User: The target is a MafI family immunity protein from Gammaproteobacteria.

Target sequence: MSDSIDIKIANKKVSTLLNQCREVLCEDAIGEVVHYIEHSEPEIAFEGLLIELMQVDELPQNVDKISCIELGKHLNLDSESVLDDDFWAKFITFIQKPTGSS

Starting binder: MNVENMSDEEKLKALEELEKKVKKLNKVFQRWFELFKNRVEKYIKEGKELKPKAPRHFNVMIELTEELLQ

Here is the predicted structure of the unmutated complex.
Amino acid sequence: MSDSIDIKIANKKVSTLLNQCREVLCEDAIGEVVHYIEHSEPEIAFEGLLIELMQVDELPQNVDKISCIELGKHLNLDSESVLDDDFWAKFITFIQKPTGSS
Amino acid sequence: MNVENMSDEEKLKALEELEKKVKKLNKVFQRWFELFKNRVEKYIKEGKELKPKAPRHFNVMIELTEELLQ
């Protein structure tokens, strides 16, 4: 089970998530996420994307939060992050916020 | 650069040398690079070996950073 990540499916899912988020991200953030998707590094792409969403503190309402959490788990970011050692805790707190309620 | 044979101290030195060049890149990449460098530094200072996933991502981060600097 060590290489259970289906890179093709993960790349497509991260690309879809990025496209849903383009309007709240600056061009540099979009470019960096695209760069890692293009090099077949969906783990870094997903983590970086969510880090940038947390920086702007916005999640577009069309993003399915359950699917987003499932993607992060598929990428094993709940057990081992790439960039931020505290990523999963921050991400779960962020994704579980009520959207549009404040 | 053959990053697979680097000691932990050599890995940190390589990141510190790259950090100087990364300051010329966009702020988003600088933030991601700084997070990664700090994660590696923490593991080295705590006397831990990098987790199995981290050695691959170390190689990827170095190689893609150098590509961006080209």

Reply: All the structures and binding verdicts here come from prediction, not measurement.

User: The starting binder is the first reference. Its Lys42 forms a salt bridge with target Asp85. Comment on whether Lys42Tyr favours or disfavours binding.

Reply: It strongly disfavours predicted binding. The variant finds no reliable placement on the target. Tyrosine removes a positive charge beside Asp85 and adds bulk, and either might be responsible.

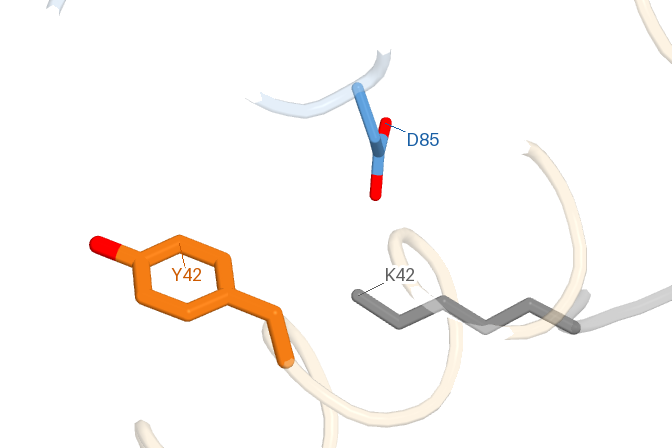
Lys42Tyr near target Asp85, laid onto the reference pose, with the old side chain gray, the new one orange and the target blue. In every panel, a dashed line is a polar contact in that particular model; the text follows the consensus of the predictions, so the two can differ.

User: Binder Tyr43 rests against target Asp85 and hydrogen-bonds to it. Does Tyr43Phe make this a better binder?

Reply: No, it is predicted to be about the same. Phenylalanine makes no lasting target contact, which suggests the tyrosine's bond is dispensable in this setting.

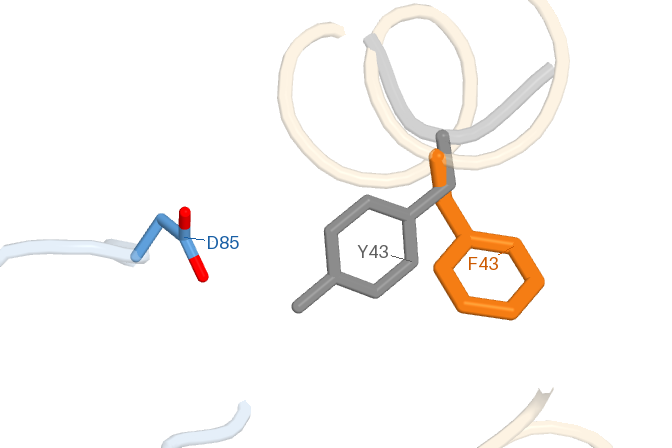
Tyr43Phe beside target Asp85.

User: Binder Arg39 forms a salt bridge with target Asp85 and a hydrogen bond to the Ser81 backbone. Is Arg39Glu an upgrade?

Reply: No, a large predicted downgrade, with no convincing bound arrangement. Glutamate probably repels Asp85, and it cannot donate a hydrogen bond to the backbone of that target loop.

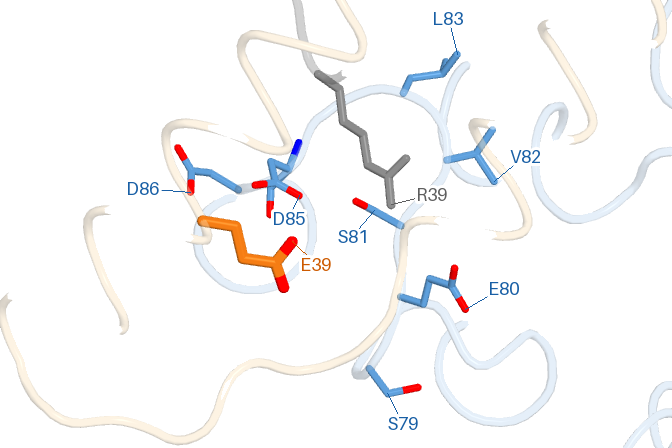
Arg39Glu laid onto the reference pose, by the target loop around Ser81 and Asp85.

User: Binder Val28 touches target Asp28, Ala29, Glu32 and Glu52, and Arg31 pairs with Glu52 and lies against Gln55. Val60 meets target Glu41, and Leu64 meets Tyr36 and His39. How does Val28Ala+Arg31Leu+Val60Ile+Leu64Trp affect binding?

Reply: It heavily disfavours binding in the prediction, which settles on no dependable complex. Losing the Glu52 salt bridge or crowding the interface with tryptophan could matter, but the mutations cannot be judged separately.

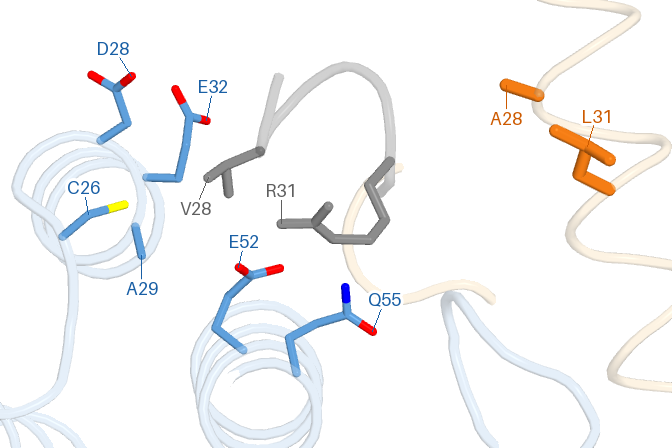
Val28Ala and Arg31Leu laid onto the reference pose, near target Asp28, Glu32, Glu52 and Gln55.

User: Back to binder Tyr43, with its hydrogen bond to target Asp85. Does Tyr43Glu make a better binder?

Reply: Yes, the prediction improves, and this becomes the reference. The new glutamate sits near Asp85, a like charge, so its own contacts do not explain the gain. Elsewhere, binder Arg39 adds a hydrogen bond to target Ser81, Val60 reaches Tyr36 and Leu64 reaches His35, though Met61 loosens from Tyr36.

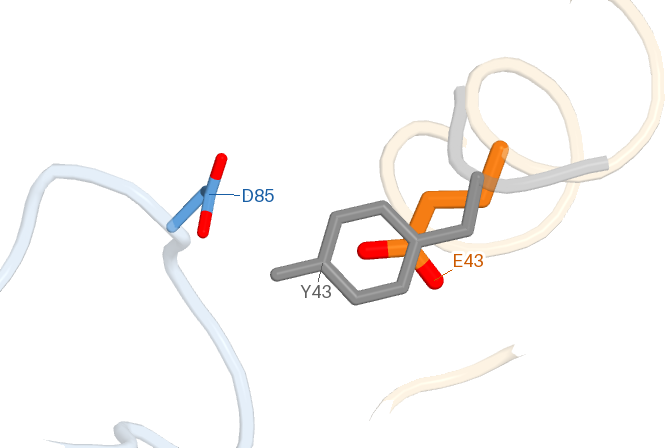
Tyr43Glu beside target Asp85.

User: Binder Leu35 nestles against target Ile51, Leu83 and Asp84. Is Leu35Val an upgrade?

Reply: No, more of a predicted sidegrade, so the reference stands. Valine keeps Leu83 and Asp84 but loses Ile51, and binder Arg39 loses its salt bridge. A shorter hydrophobic side chain seems adequate here.

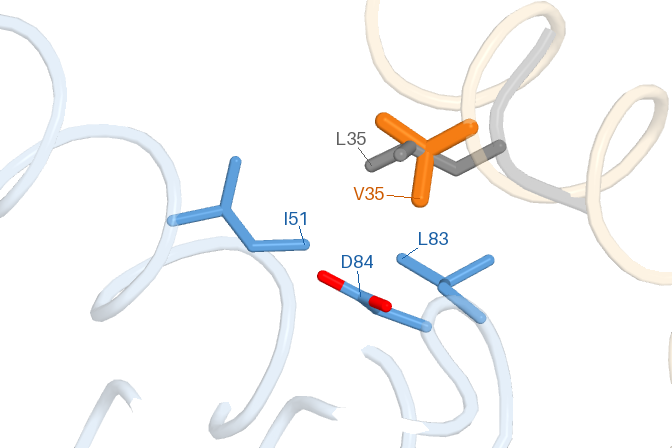
Leu35Val with target Ile51, Leu83 and Asp84.

User: Binder Arg31 pairs with target Glu52, and Pro52 grazes Glu80. Lys53 pairs with target Glu43 and bonds to Leu75 and Glu80, while Leu64 touches His35, Tyr36 and His39. Comment on Arg31Tyr+Pro52Asn+Lys53Arg+Leu64Thr.

Reply: It disfavours predicted binding by a wide margin. Tyr31 lies against target Ile51 and Gln55, Asn52 still only grazes Glu80, Arg53 holds nothing steadily, and Thr64 keeps only His35. The lost salt bridges on both binder helices are plausible causes, though no mutation is isolated.

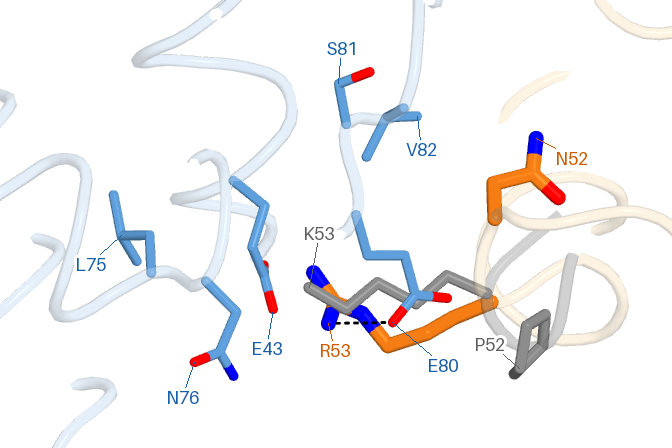
Lys53Arg and Pro52Asn near target Glu43, Leu75 and Glu80.

User: Binder Phe29 leans on target Glu32 and Tyr36. Does Phe29Arg make a better binder?

Reply: No, a worse one in the prediction. Arginine gains a salt bridge to Glu32 but loses the Tyr36 contact, and binder Arg39 loses its bridge to Asp85. In this background, the new charge pair apparently fails to cover those losses.

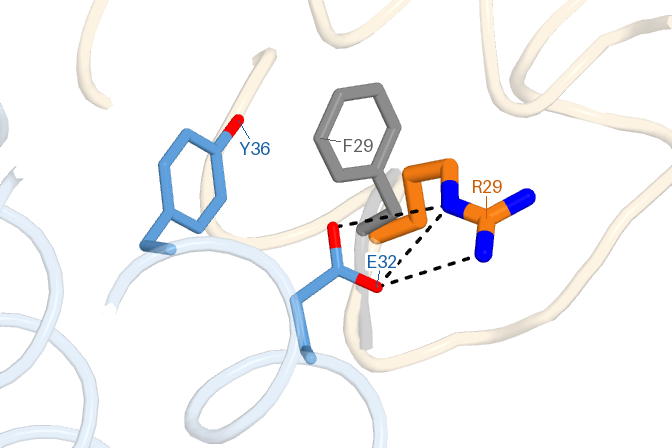
Phe29Arg with target Glu32 and Tyr36.

User: Binder Arg56 forms salt bridges with target Glu41 and Glu43. Is Arg56Lys an upgrade?

Reply: No, it is computed to be a sidegrade and is not kept. Lysine pairs with Glu41 alone, so a positive charge near this acidic patch may be enough.

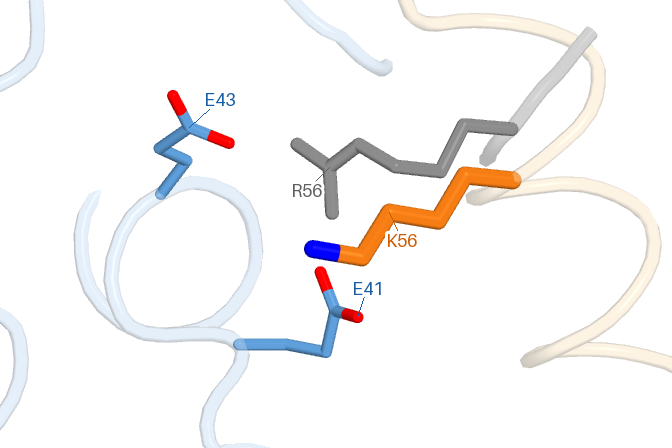
Arg56Lys with target Glu41 and Glu43.

User: Binder Met61 only brushes target Tyr36 and Leu83. Does Met61Val favour or disfavour binding?

Reply: It disfavours predicted binding. Valine skims target Tyr36 and Ile44, while binder Val60 loses Tyr36 and Arg39 loses its salt bridge. The effect may be indirect, since a short, branched side chain could change how the helix sits.

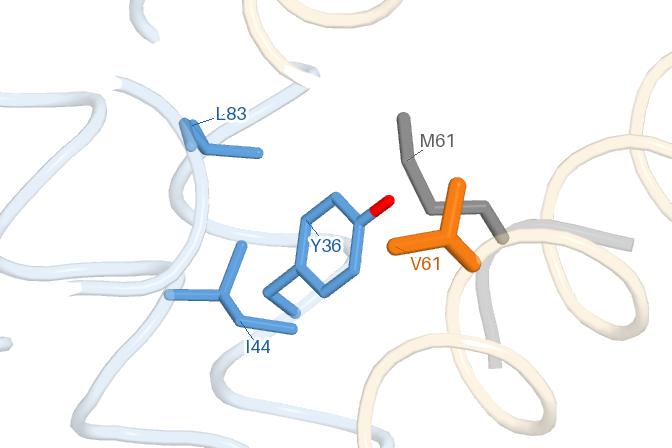
Met61Val near target Tyr36, Ile44 and Leu83.

User: Binder Asn26 touches target Asp28 and bonds to Glu32, and Phe29 meets Glu32 and Tyr36. Arg39 holds Ser81, Val82 and Asp85, and Arg56 pairs with target Glu41 and Glu43. Does Asn26Ser+Phe29Arg+Arg39Lys+Arg56Lys make a better binder?

Reply: Yes, it is predicted to, and the whole set enters the reference. Ser26 keeps the asparagine's contacts. Arg29 pairs with target Glu32 and now also hydrogen-bonds to His35 and Tyr36. Lys39 keeps the Asp85 bridge and lies along Val82 and Leu83, while Lys56 hardly reaches Glu41. The richer network around Arg29 may help, but Phe29Arg alone fares worse, so the credit belongs to the combination.

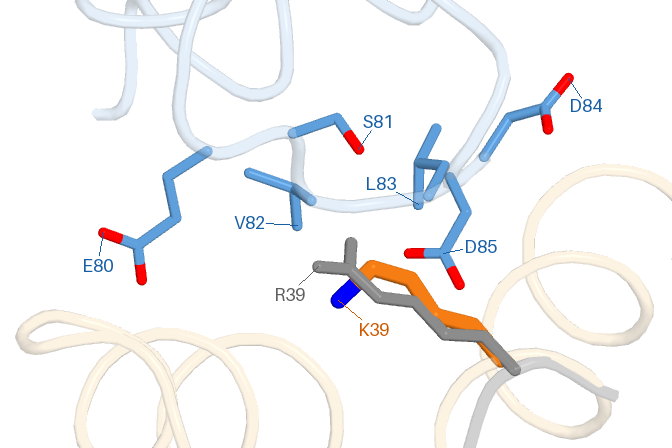
Arg39Lys along the target loop from Glu80 to Asp85.

User: Binder Lys51, in a loop, touches target Glu80 and bonds to the Ser79 backbone. Is Lys51Pro an upgrade?

Reply: Yes, a predicted upgrade, and the new reference. Proline keeps the Glu80 contact without the hydrogen bond, and binder His57 regains target Ile44. Proline restricts the backbone, so it may steady the loop leading into the next helix.

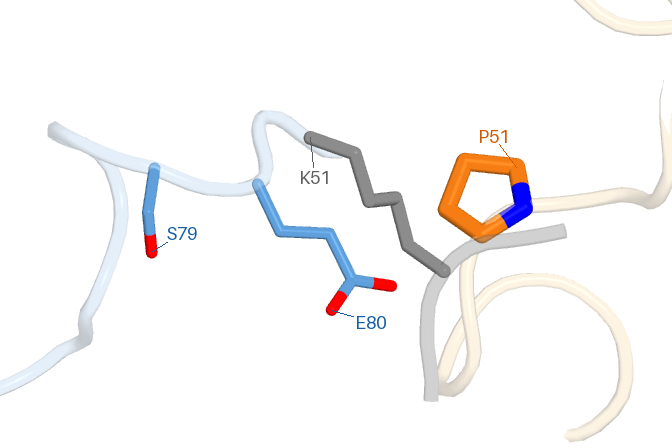
Lys51Pro beside target Ser79 and Glu80.

User: Binder Arg31 pairs with target Glu52, and Lys53 with target Glu43. Pro51 and Lys53 both touch Glu80, and Val60 touches Glu41. Comment on Arg31Glu+Pro51Leu+Lys53Leu+Val60Leu.

Reply: It sharply disfavours predicted binding. Glu31 faces a like charge in target Glu52, Leu53 cannot pair with target Glu43, and binder His57 loses its bond to that same glutamate. The leucines do make contacts, with Glu80, Val82, Tyr36 and Glu41, but these probably cannot make up for the poorer charge match. The blame cannot be divided among the mutations.

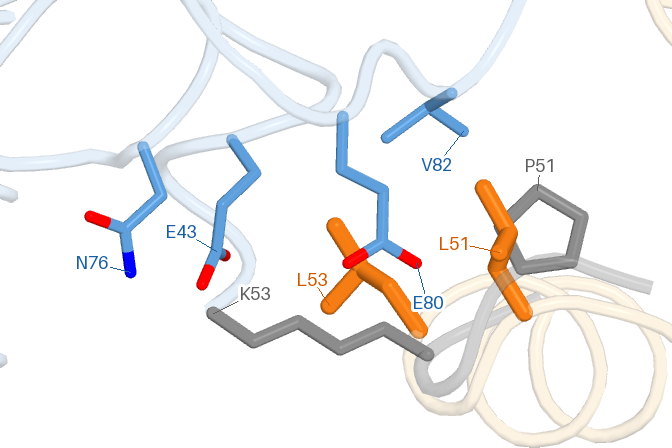
Lys53Leu and Pro51Leu near target Glu43, Glu80 and Val82.

User: Binder Arg29 engages target Glu32, His35 and Tyr36, and Leu35 touches Leu83. Phe36 grazes Val82 and Leu83, and the binder's Glu43 sits near Asp85. Does Arg29Lys+Leu35Val+Phe36Tyr+Glu43Asp make a better binder?

Reply: No, the modelled binding is worse. Lys29 keeps target Glu32 and a bond to Tyr36 but loses His35. Binder Val35 and Tyr36 both touch Leu83, and Asp43 still faces a like charge. Binder Ser26 and Lys53 also lose hydrogen bonds. The thinner polar network may contribute, but any of the mutations could be at fault.

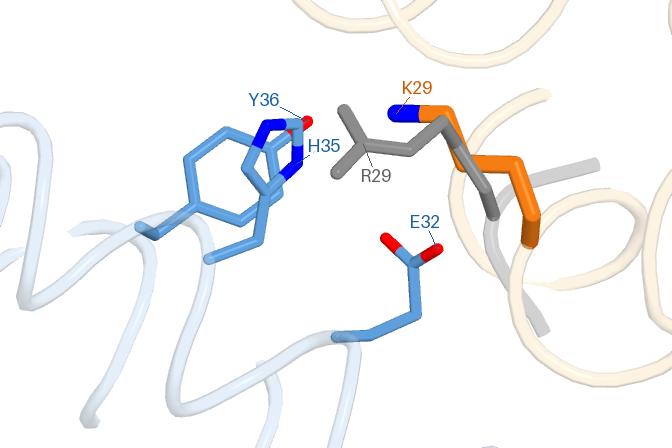
Arg29Lys with target Glu32, His35 and Tyr36.

User: The binder's Glu43 remains close to target Asp85. Is Glu43Tyr an upgrade?

Reply: Yes, a predicted upgrade, and it joins the reference. Tyrosine again rests on Asp85 and hydrogen-bonds to it, while binder Lys39 gains bonds to the Ser81 and Val82 backbone. This reverses a mutation that helped earlier, so the preference seems to depend on the surroundings, perhaps on having lysine rather than arginine at binder position 39.

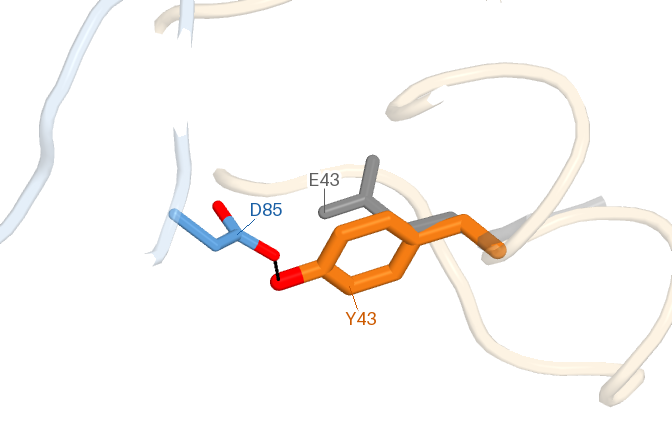
Glu43Tyr beside target Asp85.

User: Binder Arg29 holds target Glu32, His35 and Tyr36. Val60 touches Glu41, Met61 brushes Tyr36, Val82 and Leu83, and Leu68 touches His35. What does Arg29Leu+Val60Ile+Met61Gln+Leu68Tyr do to binding?

Reply: It greatly disfavours predicted binding, and the binder shifts on the target. Leu29 only leans on Glu32, and Ile60, Gln61 and Tyr68 make no persistent contact. Losing the arginine's network along with the neighbouring helix's packing probably unseats the binder, though no single cause can be picked out.

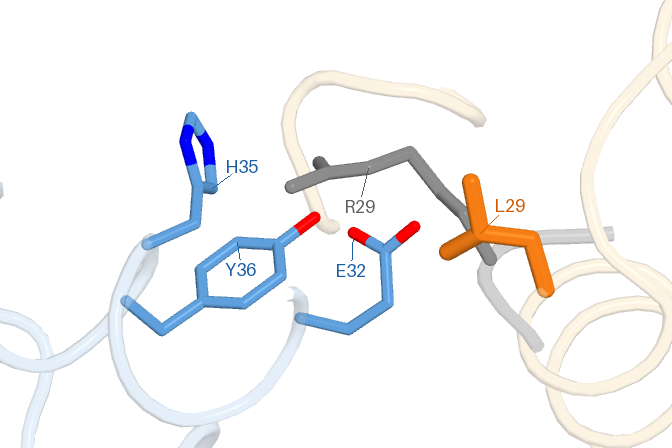
Arg29Leu with target Glu32, His35 and Tyr36.

User: Binder Lys39 pairs with target Asp85 and bonds to the Ser81 and Val82 backbone. Does Lys39Arg make a better binder?

Reply: No, the prediction is about the same, so lysine stays. Arginine keeps the salt bridge and the Ser81 bond, though binder Tyr43 loses its bond to Asp85. Either positive side chain seems to serve.

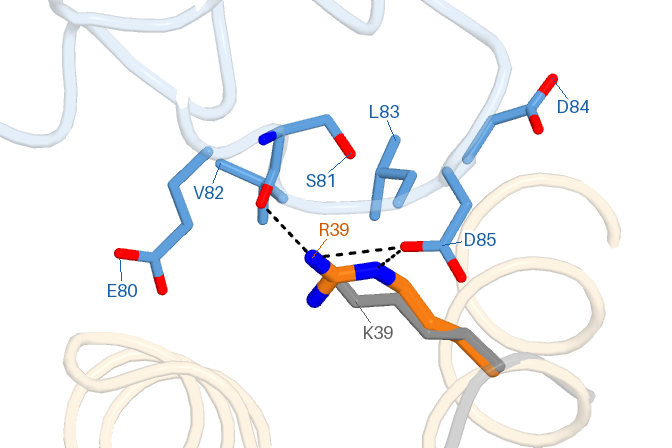
Lys39Arg along the target loop from Glu80 to Asp85.

User: Binder Phe36 makes only glancing contact with target Val82 and Leu83. Is Phe36Tyr an upgrade?

Reply: No, a large predicted downgrade. Tyrosine touches the same residues just as lightly, so the contacts do not explain it. The added hydroxyl may disturb packing within the binder.

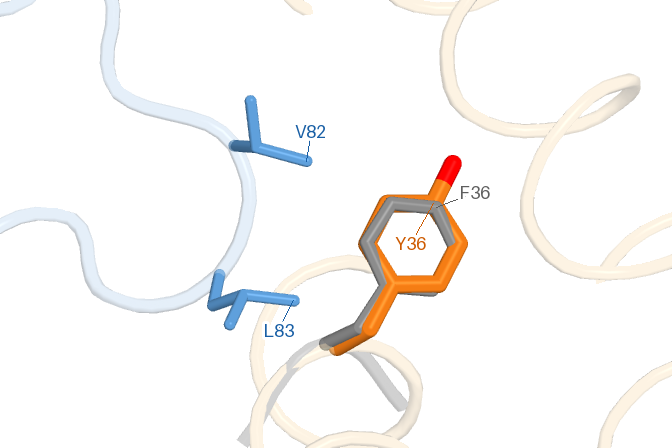
Phe36Tyr near target Val82 and Leu83.

User: Take the same Phe36, at the edge of target Val82 and Leu83. Comment on whether Phe36Ile favours or disfavours binding.

Reply: It strongly disfavours predicted binding. Isoleucine also just skims those residues, while binder Val60 gains contacts and Tyr43 loses its bond to Asp85. Since both a more polar ring and a smaller hydrophobic group fare badly, phenylalanine's particular shape may support the binder's helices.

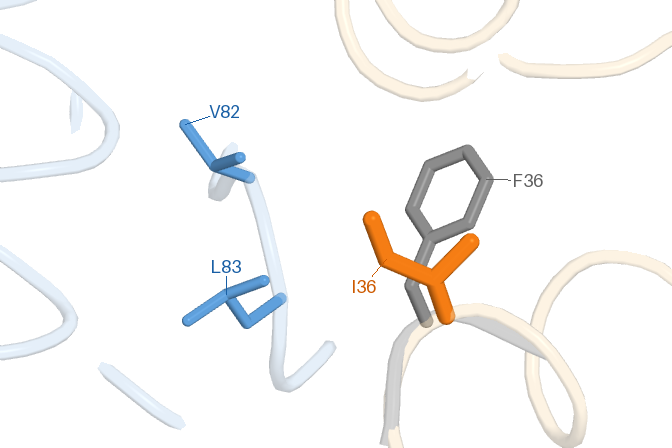
Phe36Ile near target Val82 and Leu83.

User: Which design is best overall, and what does this target want from a binder?

Reply: The best is the reference left by Glu43Tyr, which differs from the start by Asn26Ser+Phe29Arg+Arg39Lys+Lys51Pro+Arg56Lys. It is predicted to bind far better than the start, with a confidently modelled interface.

Final binder: MNVENMSDEEKLKALEELEKKVKKLSKVRQRWFELFKNKVEKYIKEGKELPPKAPKHFNVMIELTEELLQ

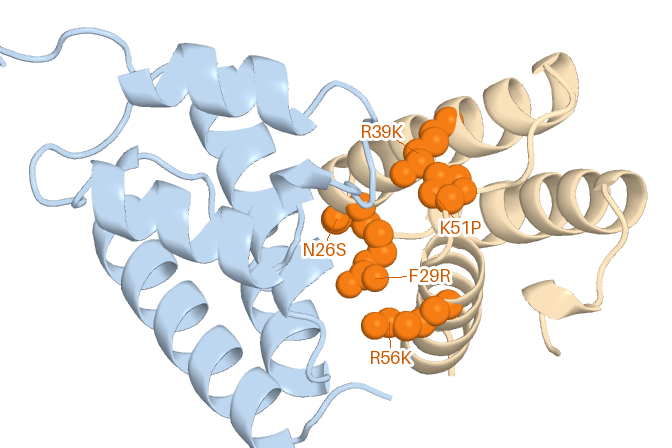
The final complex, with the target pale blue, the binder pale orange and side chains that differ from the start as orange spheres.

The predictions favour positive side chains facing the target's acidic residues. Binder position 39 takes lysine or arginine against Asp85, and position 56 takes either near target Glu41 and Glu43. Arg31 pairs with target Glu52 and Lys53 with target Glu43; every variant replacing them fares far worse, though always with other mutations. Arg29 engages target Glu32, His35 and Tyr36, but is favoured only in combination.

Among these charges lies hydrophobic packing. Binder Trp32, never varied, sits among target Val33, Tyr36, Gly48 and Leu83 and bonds to Glu52. Position 35 accepts leucine or valine against Leu83. Binder His57 bonds to target Glu43, while Val60, Leu64 and Leu68 cover Glu41, His35, Tyr36 and His39. Proline is favoured at binder position 51, and tyrosine at 43 in the final setting.

The predictions argue against an acid at binder position 39, tyrosine in place of Lys42, and replacing Phe36 or shortening Met61 to valine, even though those last two residues hardly touch the target.